# Designing an antibody Fv against an HNH domain-containing protein

Target, an HNH domain-containing protein from a marine sediment metagenome: MKQTPLRPVSKKQSKELAVRTSLKRELLDECDHTCMTCNNLRLDFRGLSLSHVIALGSGGKTTRENCLIECYPCHDEYEKHAERRPEWQKVKFNIE

Starting Fv: VH: DVQLQESGPSLVKPSQTLSLTCSVTGDSIKLKFLSWIRKFPGNRLEYMGYVNFAGDAEYNPSLKSRISITRDTSKNQYYLDLNSVTTEDTATYYCANRSLNYWGQGTLVTVSA VL: DIVLTQSPATLSVTPGNSVSLSCRASQSISNNLHWYQQKSHESPRLLIKFATTLESGIPSRFSGSGSGTDFTLSINSVETEDFGMYFCQQSYTLLFTFGGGTKLEIK

The site comprised helical residues around Glu30 and Cys31, a loop running from Asp32 to Leu43, and Trp88 on another helix. In the starting design, CDR-H1 lay against Glu30, Thr34 and Asn39, while CDR-H2 met Cys31, Met36, Asn39 and Trp88. CDR-H3 hydrogen-bonded to Asp32 and the Asn39 backbone, and VL covered the far end of the loop.

All structures and binding outcomes here are computed predictions, with no experimental measurements behind them. Binder residues carry a VH or VL label and are numbered sequentially along each chain, not by an antibody scheme. Unlabelled residues belong to the target.

## The CDRs around Asp32 and Asn39

The first design, VH I29Y + F33W + A54P, greatly reduced predicted binding relative to the start. VH Ile29 had rested on Glu30, VH Phe33 on Thr34 and Asn39, and VH Ala54 on Trp88. The variant could not be placed reliably on the target. A bulkier ring or a proline-constrained CDR-H2 may have spoiled the fit, but the effects could not be separated.

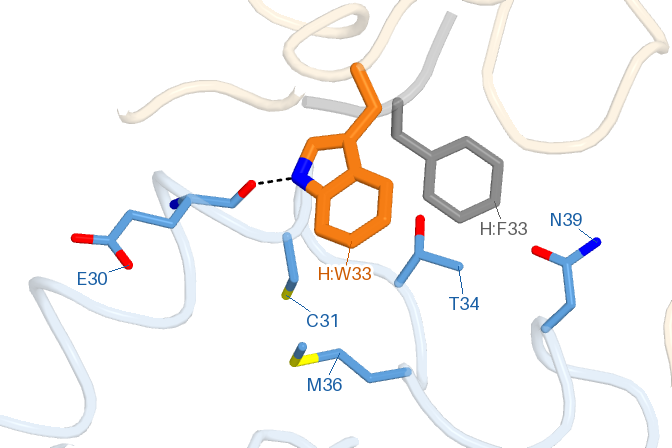
VH F33W, with the old side chain in gray, the new one in orange, and target Glu30, Cys31, Thr34, Met36 and Asn39 in blue. Throughout, dashed lines are the polar contacts of just the one model drawn; only those that persist from model to model count as bonds in the text.

Against the target, VH I29Y + VL L94N was predicted to perform better than the start, and it became the current lead. VL Leu94 had simply leaned on Asn39 and Asn40. VL Asn94 stayed against Asn39 and hydrogen-bonded to Asn40 and the Cys38 backbone, suggesting that an amide suited this polar loop. VL Tyr92 gained a backbone hydrogen bond to Asn40, while VH Tyr50 and VH Asn52 lost their bonds to Asn39. VH Tyr29 only grazed Glu30, though a contribution from it could not be excluded.

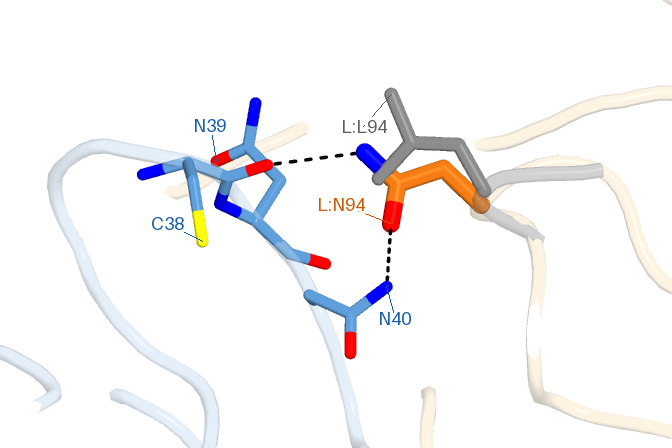
VL L94N beside target Cys38, Asn39 and Asn40.

VH S99Q was expected to weaken binding severely compared with the current lead. VH Ser99 had hydrogen-bonded to Asp32 through both backbone and side chain, and no dependable complex emerged with glutamine. The longer side chain may not have fitted among the neighbours it had in this design.

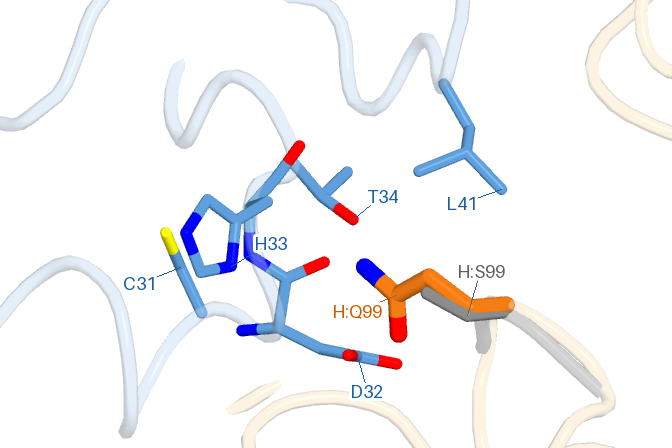
VH S99Q laid onto the earlier pose, with target Cys31, Asp32, His33, Thr34 and Leu41.

The affinity of VH F53M + VL Y92N was estimated to be lower than that of the current lead. VH Phe53 had spanned Glu30, Cys31, Met36 and Trp88, whereas methionine reached only Met36, perhaps because a flexible chain covers this largely nonpolar patch less well than a flat ring. VL Asn92 gave up the tyrosine's contact with Arg42 and its backbone bond to Asn40. Restored bonds from VH Tyr50 and VH Asn52 to Asn39 did not compensate.

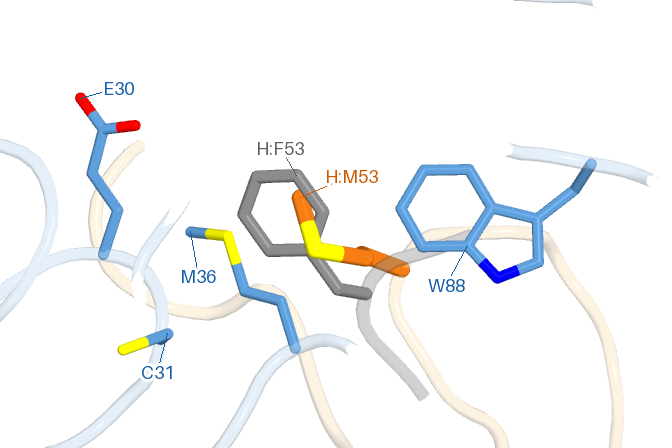
VH F53M with target Glu30, Cys31, Met36 and Trp88.

Modelled binding deteriorated sharply after VH K32M + VL Y92S + VL N94L. VH Met32 touched Glu30 and Cys31 but lacked the lysine's backbone-to-backbone bond with Glu30. VL Ser92 let go of Asn40 and Arg42, and the return to VL Leu94 removed the hydrogen bonds to Cys38 and Asn40. Losing polar anchors on both chains was a plausible cause.

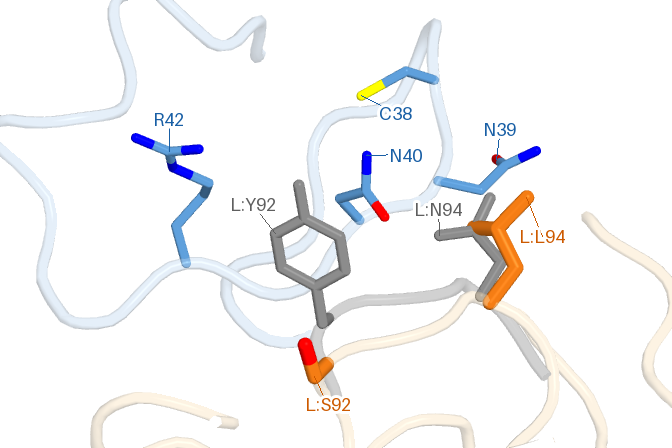
VL N94L + Y92S with target Cys38, Asn39, Asn40 and Arg42.

## The rim at Glu30 and Arg42, and the loop between

VH K30S + VH E58H + VL N32W probably impaired binding badly, according to the prediction. VH Lys30 had only brushed Glu30, VH Glu58 had made no lasting contact, and VL Asn32 had lain against Arg42. The variant had no convincing placement. Tryptophan may have crowded the area around Arg42, although indirect effects of the VH mutations were also possible.

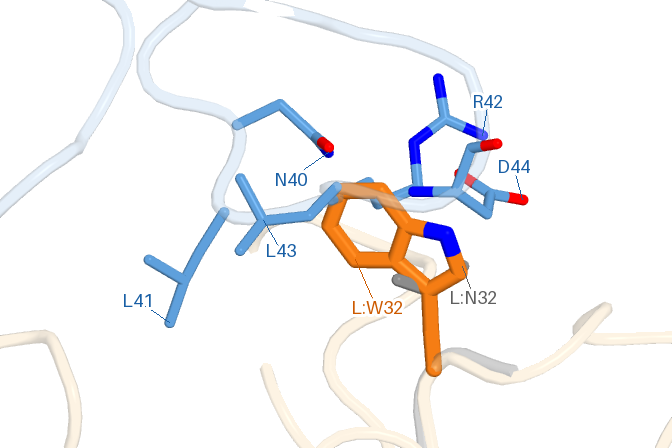
VL N32W laid onto the earlier pose, with target Asn40, Leu41, Arg42, Leu43 and Asp44.

VH K30R + VH L31P + VL N31D did essentially nothing to predicted binding and was not carried forward. Both VH positions skimmed Glu30 before and after, with the proline also brushing Asp29. VL position 31 had no steady contact in either form. These peripheral residues apparently had little to gain or lose.

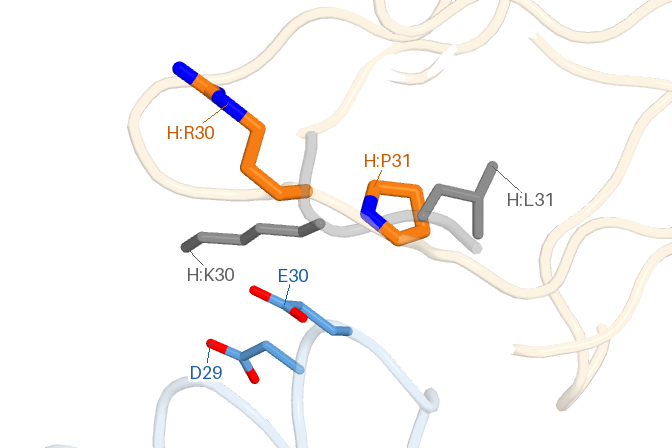
VH K30R + L31P beside target Asp29 and Glu30.

VH Y50K performed far worse than the current lead in the prediction. The tyrosine had sat against Asn39, and with lysine the binding arrangement became uncertain. A flexible, charged chain was presumably a poor substitute for the ring, either as a surface for Asn39 or as support for the surrounding loops.

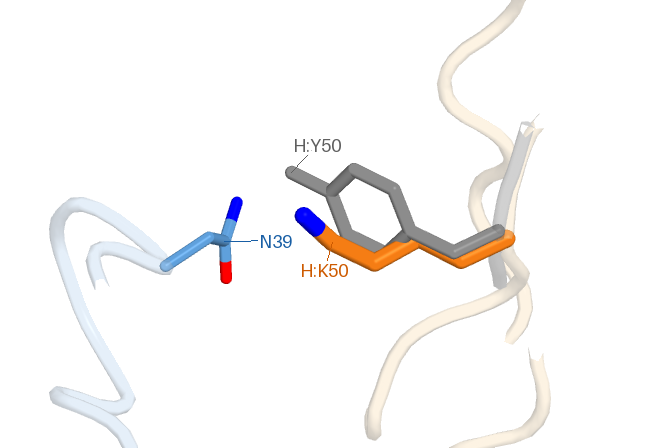
VH Y50K laid onto the earlier pose, next to target Asn39.

The expectation for VH F53M + VH R98H + VL T93S was weaker binding than the current lead's. VH Met53 again kept only Met36. VH His98 preserved the backbone bond to Asp32 but exchanged the arginine's bond to the Asn39 backbone for one to Thr34, consistent with its shorter reach. VL Ser93 lost a faint contact with Asn40. Either VH mutation could have accounted for the decline.

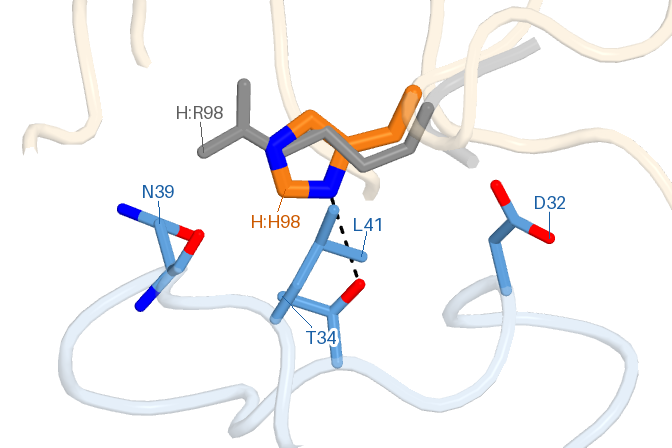
VH R98H with target Asp32, Thr34, Asn39 and Leu41.

For VH L31V + F33P + S99Q, affinity was estimated to be higher than that of the current lead, which this design replaced. VH Gln99 kept the serine's hydrogen bonding to Asp32 and also settled against Asp32 and His33. VH Pro33 met Cys31 and Asp32, where phenylalanine had met Cys31, Thr34 and Asn39. VH Val31, like the leucine, hardly reached Glu30. Elsewhere, VH Asn52 regained its bond to Asn39 and VL Ser91 met Leu41.

VH S99Q alone had been strongly unfavorable, so its effect depended on its surroundings. The smaller proline may have let Asp32 sit in a way that accommodated glutamine, but that pairing was not isolated.

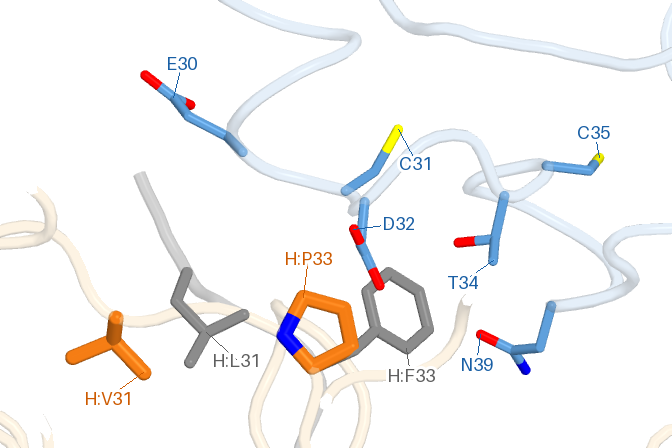
VH F33P + L31V with target Glu30, Cys31, Asp32, Thr34, Cys35 and Asn39.

## CDR-L3 and the Met36–Trp88 patch

Predicted binding remained comparable after VL Y92N, and the current lead kept its tyrosine. That residue had hydrogen-bonded to Asn40 and Arg42 and lain along the arginine, while asparagine made no persistent contact. These interactions therefore seemed dispensable. The result also pointed to VH F53M as the likelier liability in their earlier pairing, although the background had since changed.

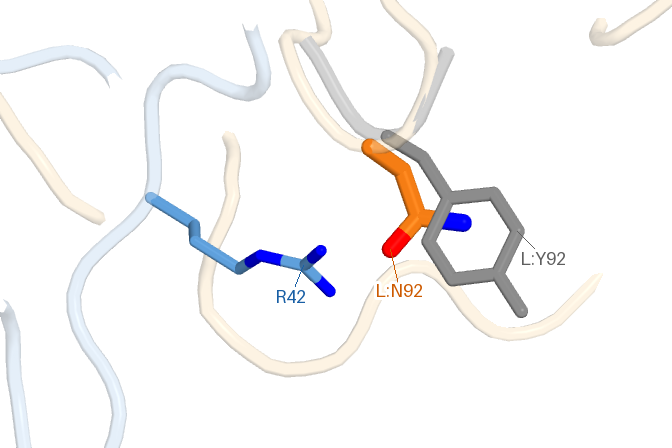
VL Y92N beside target Arg42.

VH F53A + VL Y92S was predicted to impair binding greatly. Neither new side chain held on to the target, and the Fv adopted a different pose. Because VL position 92 had just tolerated losing its contacts, removing the VH ring from Cys31, Met36 and Trp88 was the more plausible cause, though the serine was never tested alone.

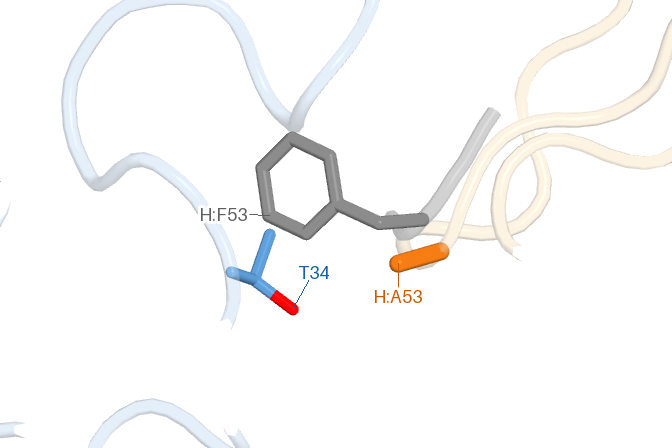
VH F53A near target Thr34, with the old binder laid onto the new pose.

VH F53Y improved computed binding, and this design became the current lead. Tyrosine retained the contacts with Cys31, Met36 and Trp88 and extended to Glu30. No new hydrogen bond appeared, so the gain may have come from fuller coverage, with the hydroxyl suiting the patch's polar edge. It came despite the loss of the VL Ser91 contact with Leu41 and the VL Tyr92 backbone bond to Asn40.

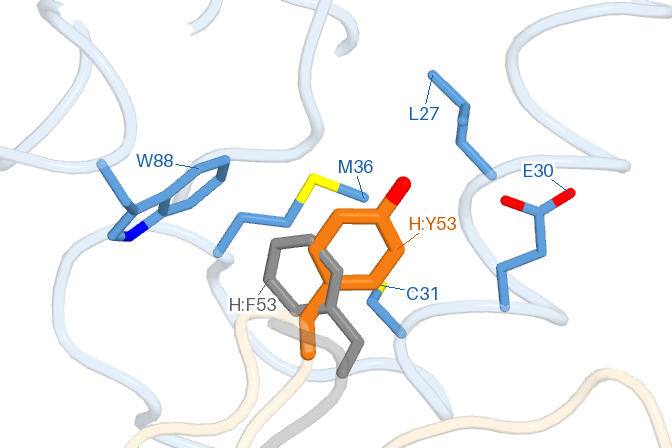
VH F53Y with target Leu27, Glu30, Cys31, Met36 and Trp88.

Against the target, VH Y53D was modelled as performing far worse than the current lead, and no trustworthy complex was found. Aspartate removed the ring that had covered Cys31, Met36 and Trp88. It would also have put a negative charge beside both this nonpolar surface and Glu30, which probably added to the cost.

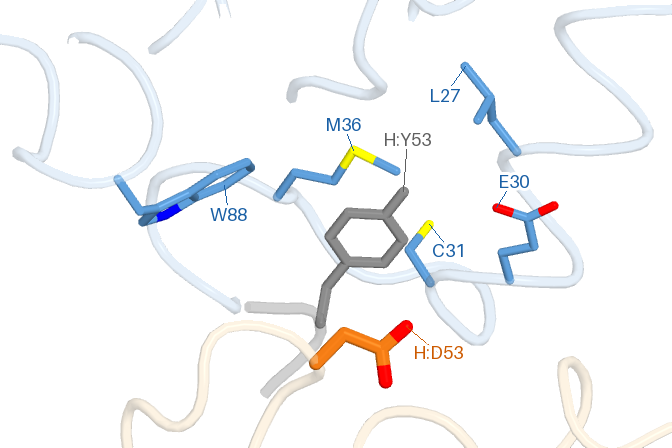
VH Y53D laid onto the earlier pose, with target Leu27, Glu30, Cys31, Met36 and Trp88.

VL F96H was expected to leave binding about unchanged and was not adopted. Both rings made only glancing contact with Leu41, which may explain why the more polar one was tolerated. A hydrogen bond from VL Tyr92 to Arg42 returned without evident benefit.

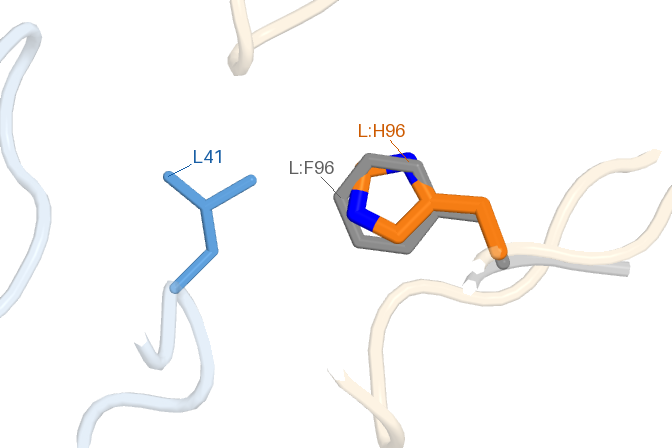
VL F96H beside target Leu41.

## The VH contacts with Asp32

The estimated affinity of VH N52M + N97A + R98G was far below that of the current lead. VH Asn52 had hydrogen-bonded to Asn39, VH Asn97 to Asp32, and VH Arg98 to both Asp32 and the Asn39 backbone. The variant could not be positioned with confidence. The mutations stripped out the polar side chains involved, and glycine may also have loosened CDR-H3, but their individual costs were unknown.

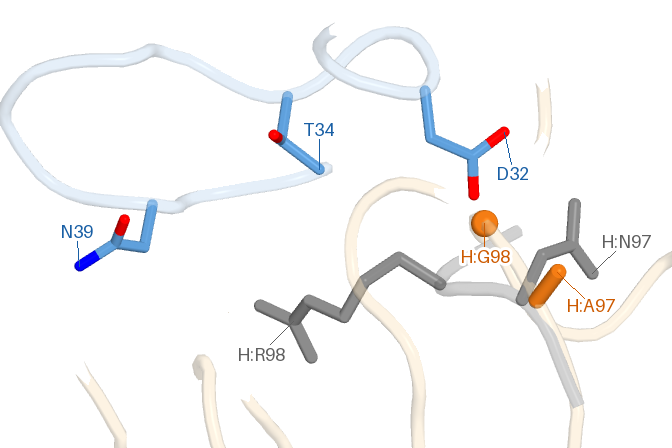
VH R98G + N97A laid onto the earlier pose, with target Asp32, Thr34 and Asn39.

Computed binding deteriorated steeply after VH P33A + VL Y92S. VH Pro33 had nestled against Cys31 and Asp32, and VL Tyr92 against Arg42, but the variant had no well-defined binding mode. Alanine may have lacked the surface and backbone rigidity of proline. However, every design containing VL Y92S fared badly, so the blame could not be assigned.

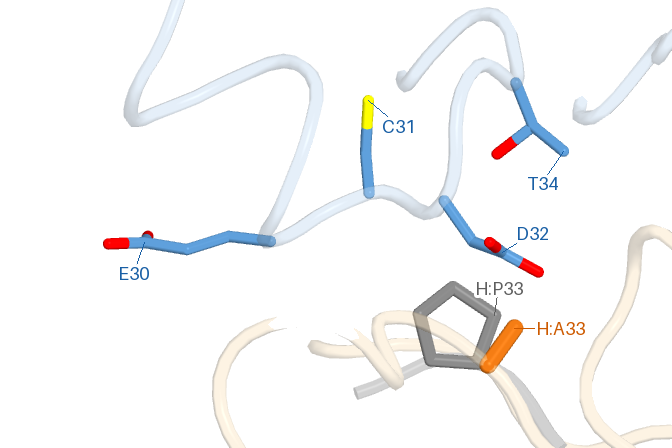
VH P33A laid onto the earlier pose, with target Glu30, Cys31, Asp32 and Thr34.

By prediction, VH R98Y + Q99Y probably impaired binding severely. The original pair had gripped Asp32 and reached His33, Thr34 and the Asn39 backbone, whereas the variant yielded no reliable structure of the complex. Adjacent rigid rings may have been too bulky to follow this loop as the flexible polar chains had.

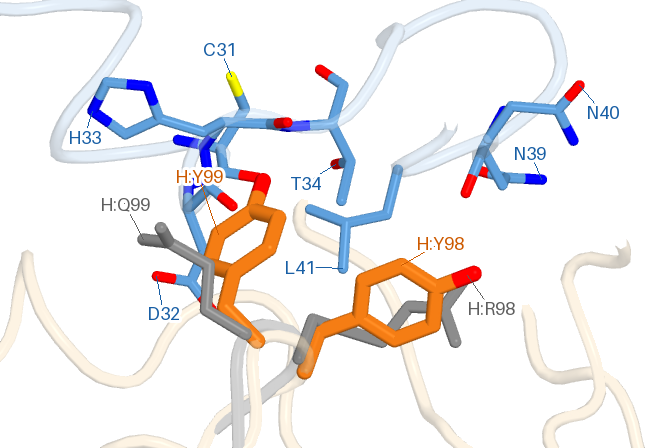
VH R98Y + Q99Y laid onto the earlier pose, with target Cys31, Asp32, His33, Thr34, Asn39, Asn40 and Leu41.

## The whole interface

The best design carried VH I29Y + L31V + F33P + F53Y + S99Q together with VL L94N. It was predicted to bind far better than the start, and its interface was modelled with confidence.

Final Fv: VH: DVQLQESGPSLVKPSQTLSLTCSVTGDSYKVKPLSWIRKFPGNRLEYMGYVNYAGDAEYNPSLKSRISITRDTSKNQYYLDLNSVTTEDTATYYCANRQLNYWGQGTLVTVSA VL: DIVLTQSPATLSVTPGNSVSLSCRASQSISNNLHWYQQKSHESPRLLIKFATTLESGIPSRFSGSGSGTDFTLSINSVETEDFGMYFCQQSYTNLFTFGGGTKLEIK

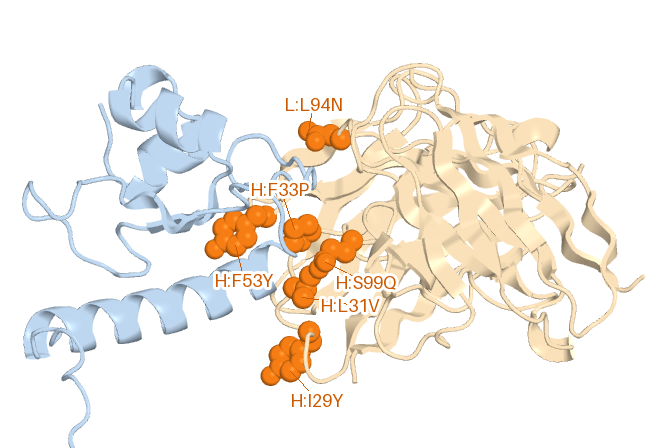
The final complex, with the target in pale blue, the binder in pale orange, and side chains that differ from the start as orange spheres.

The predictions favored a hydrogen-bonding CDR-H3 around Asp32, made of VH Asn97, VH Arg98 and VH Gln99. The glutamine was favored only alongside VH Pro33 and VH Val31. On the Cys31, Met36 and Trp88 patch, they favored an aromatic ring at VH position 53, with tyrosine ahead of phenylalanine. Along Cys38 to Asn40, the best design combined the VH Tyr50 ring with amides at VH Asn52 and VL Asn94. The margins were more forgiving, accepting asparagine at VL position 92 and histidine at VL position 96.

The clearest things to avoid were aspartate at VH position 53, lysine at VH position 50, and VH S99Q without its CDR-H1 partners. Combined mutations also argued, less directly, against methionine or alanine at VH position 53, tryptophan or alanine at VH position 33, serine at VL position 92, and either stripping the polar side chains from CDR-H3 or replacing them with bulky rings.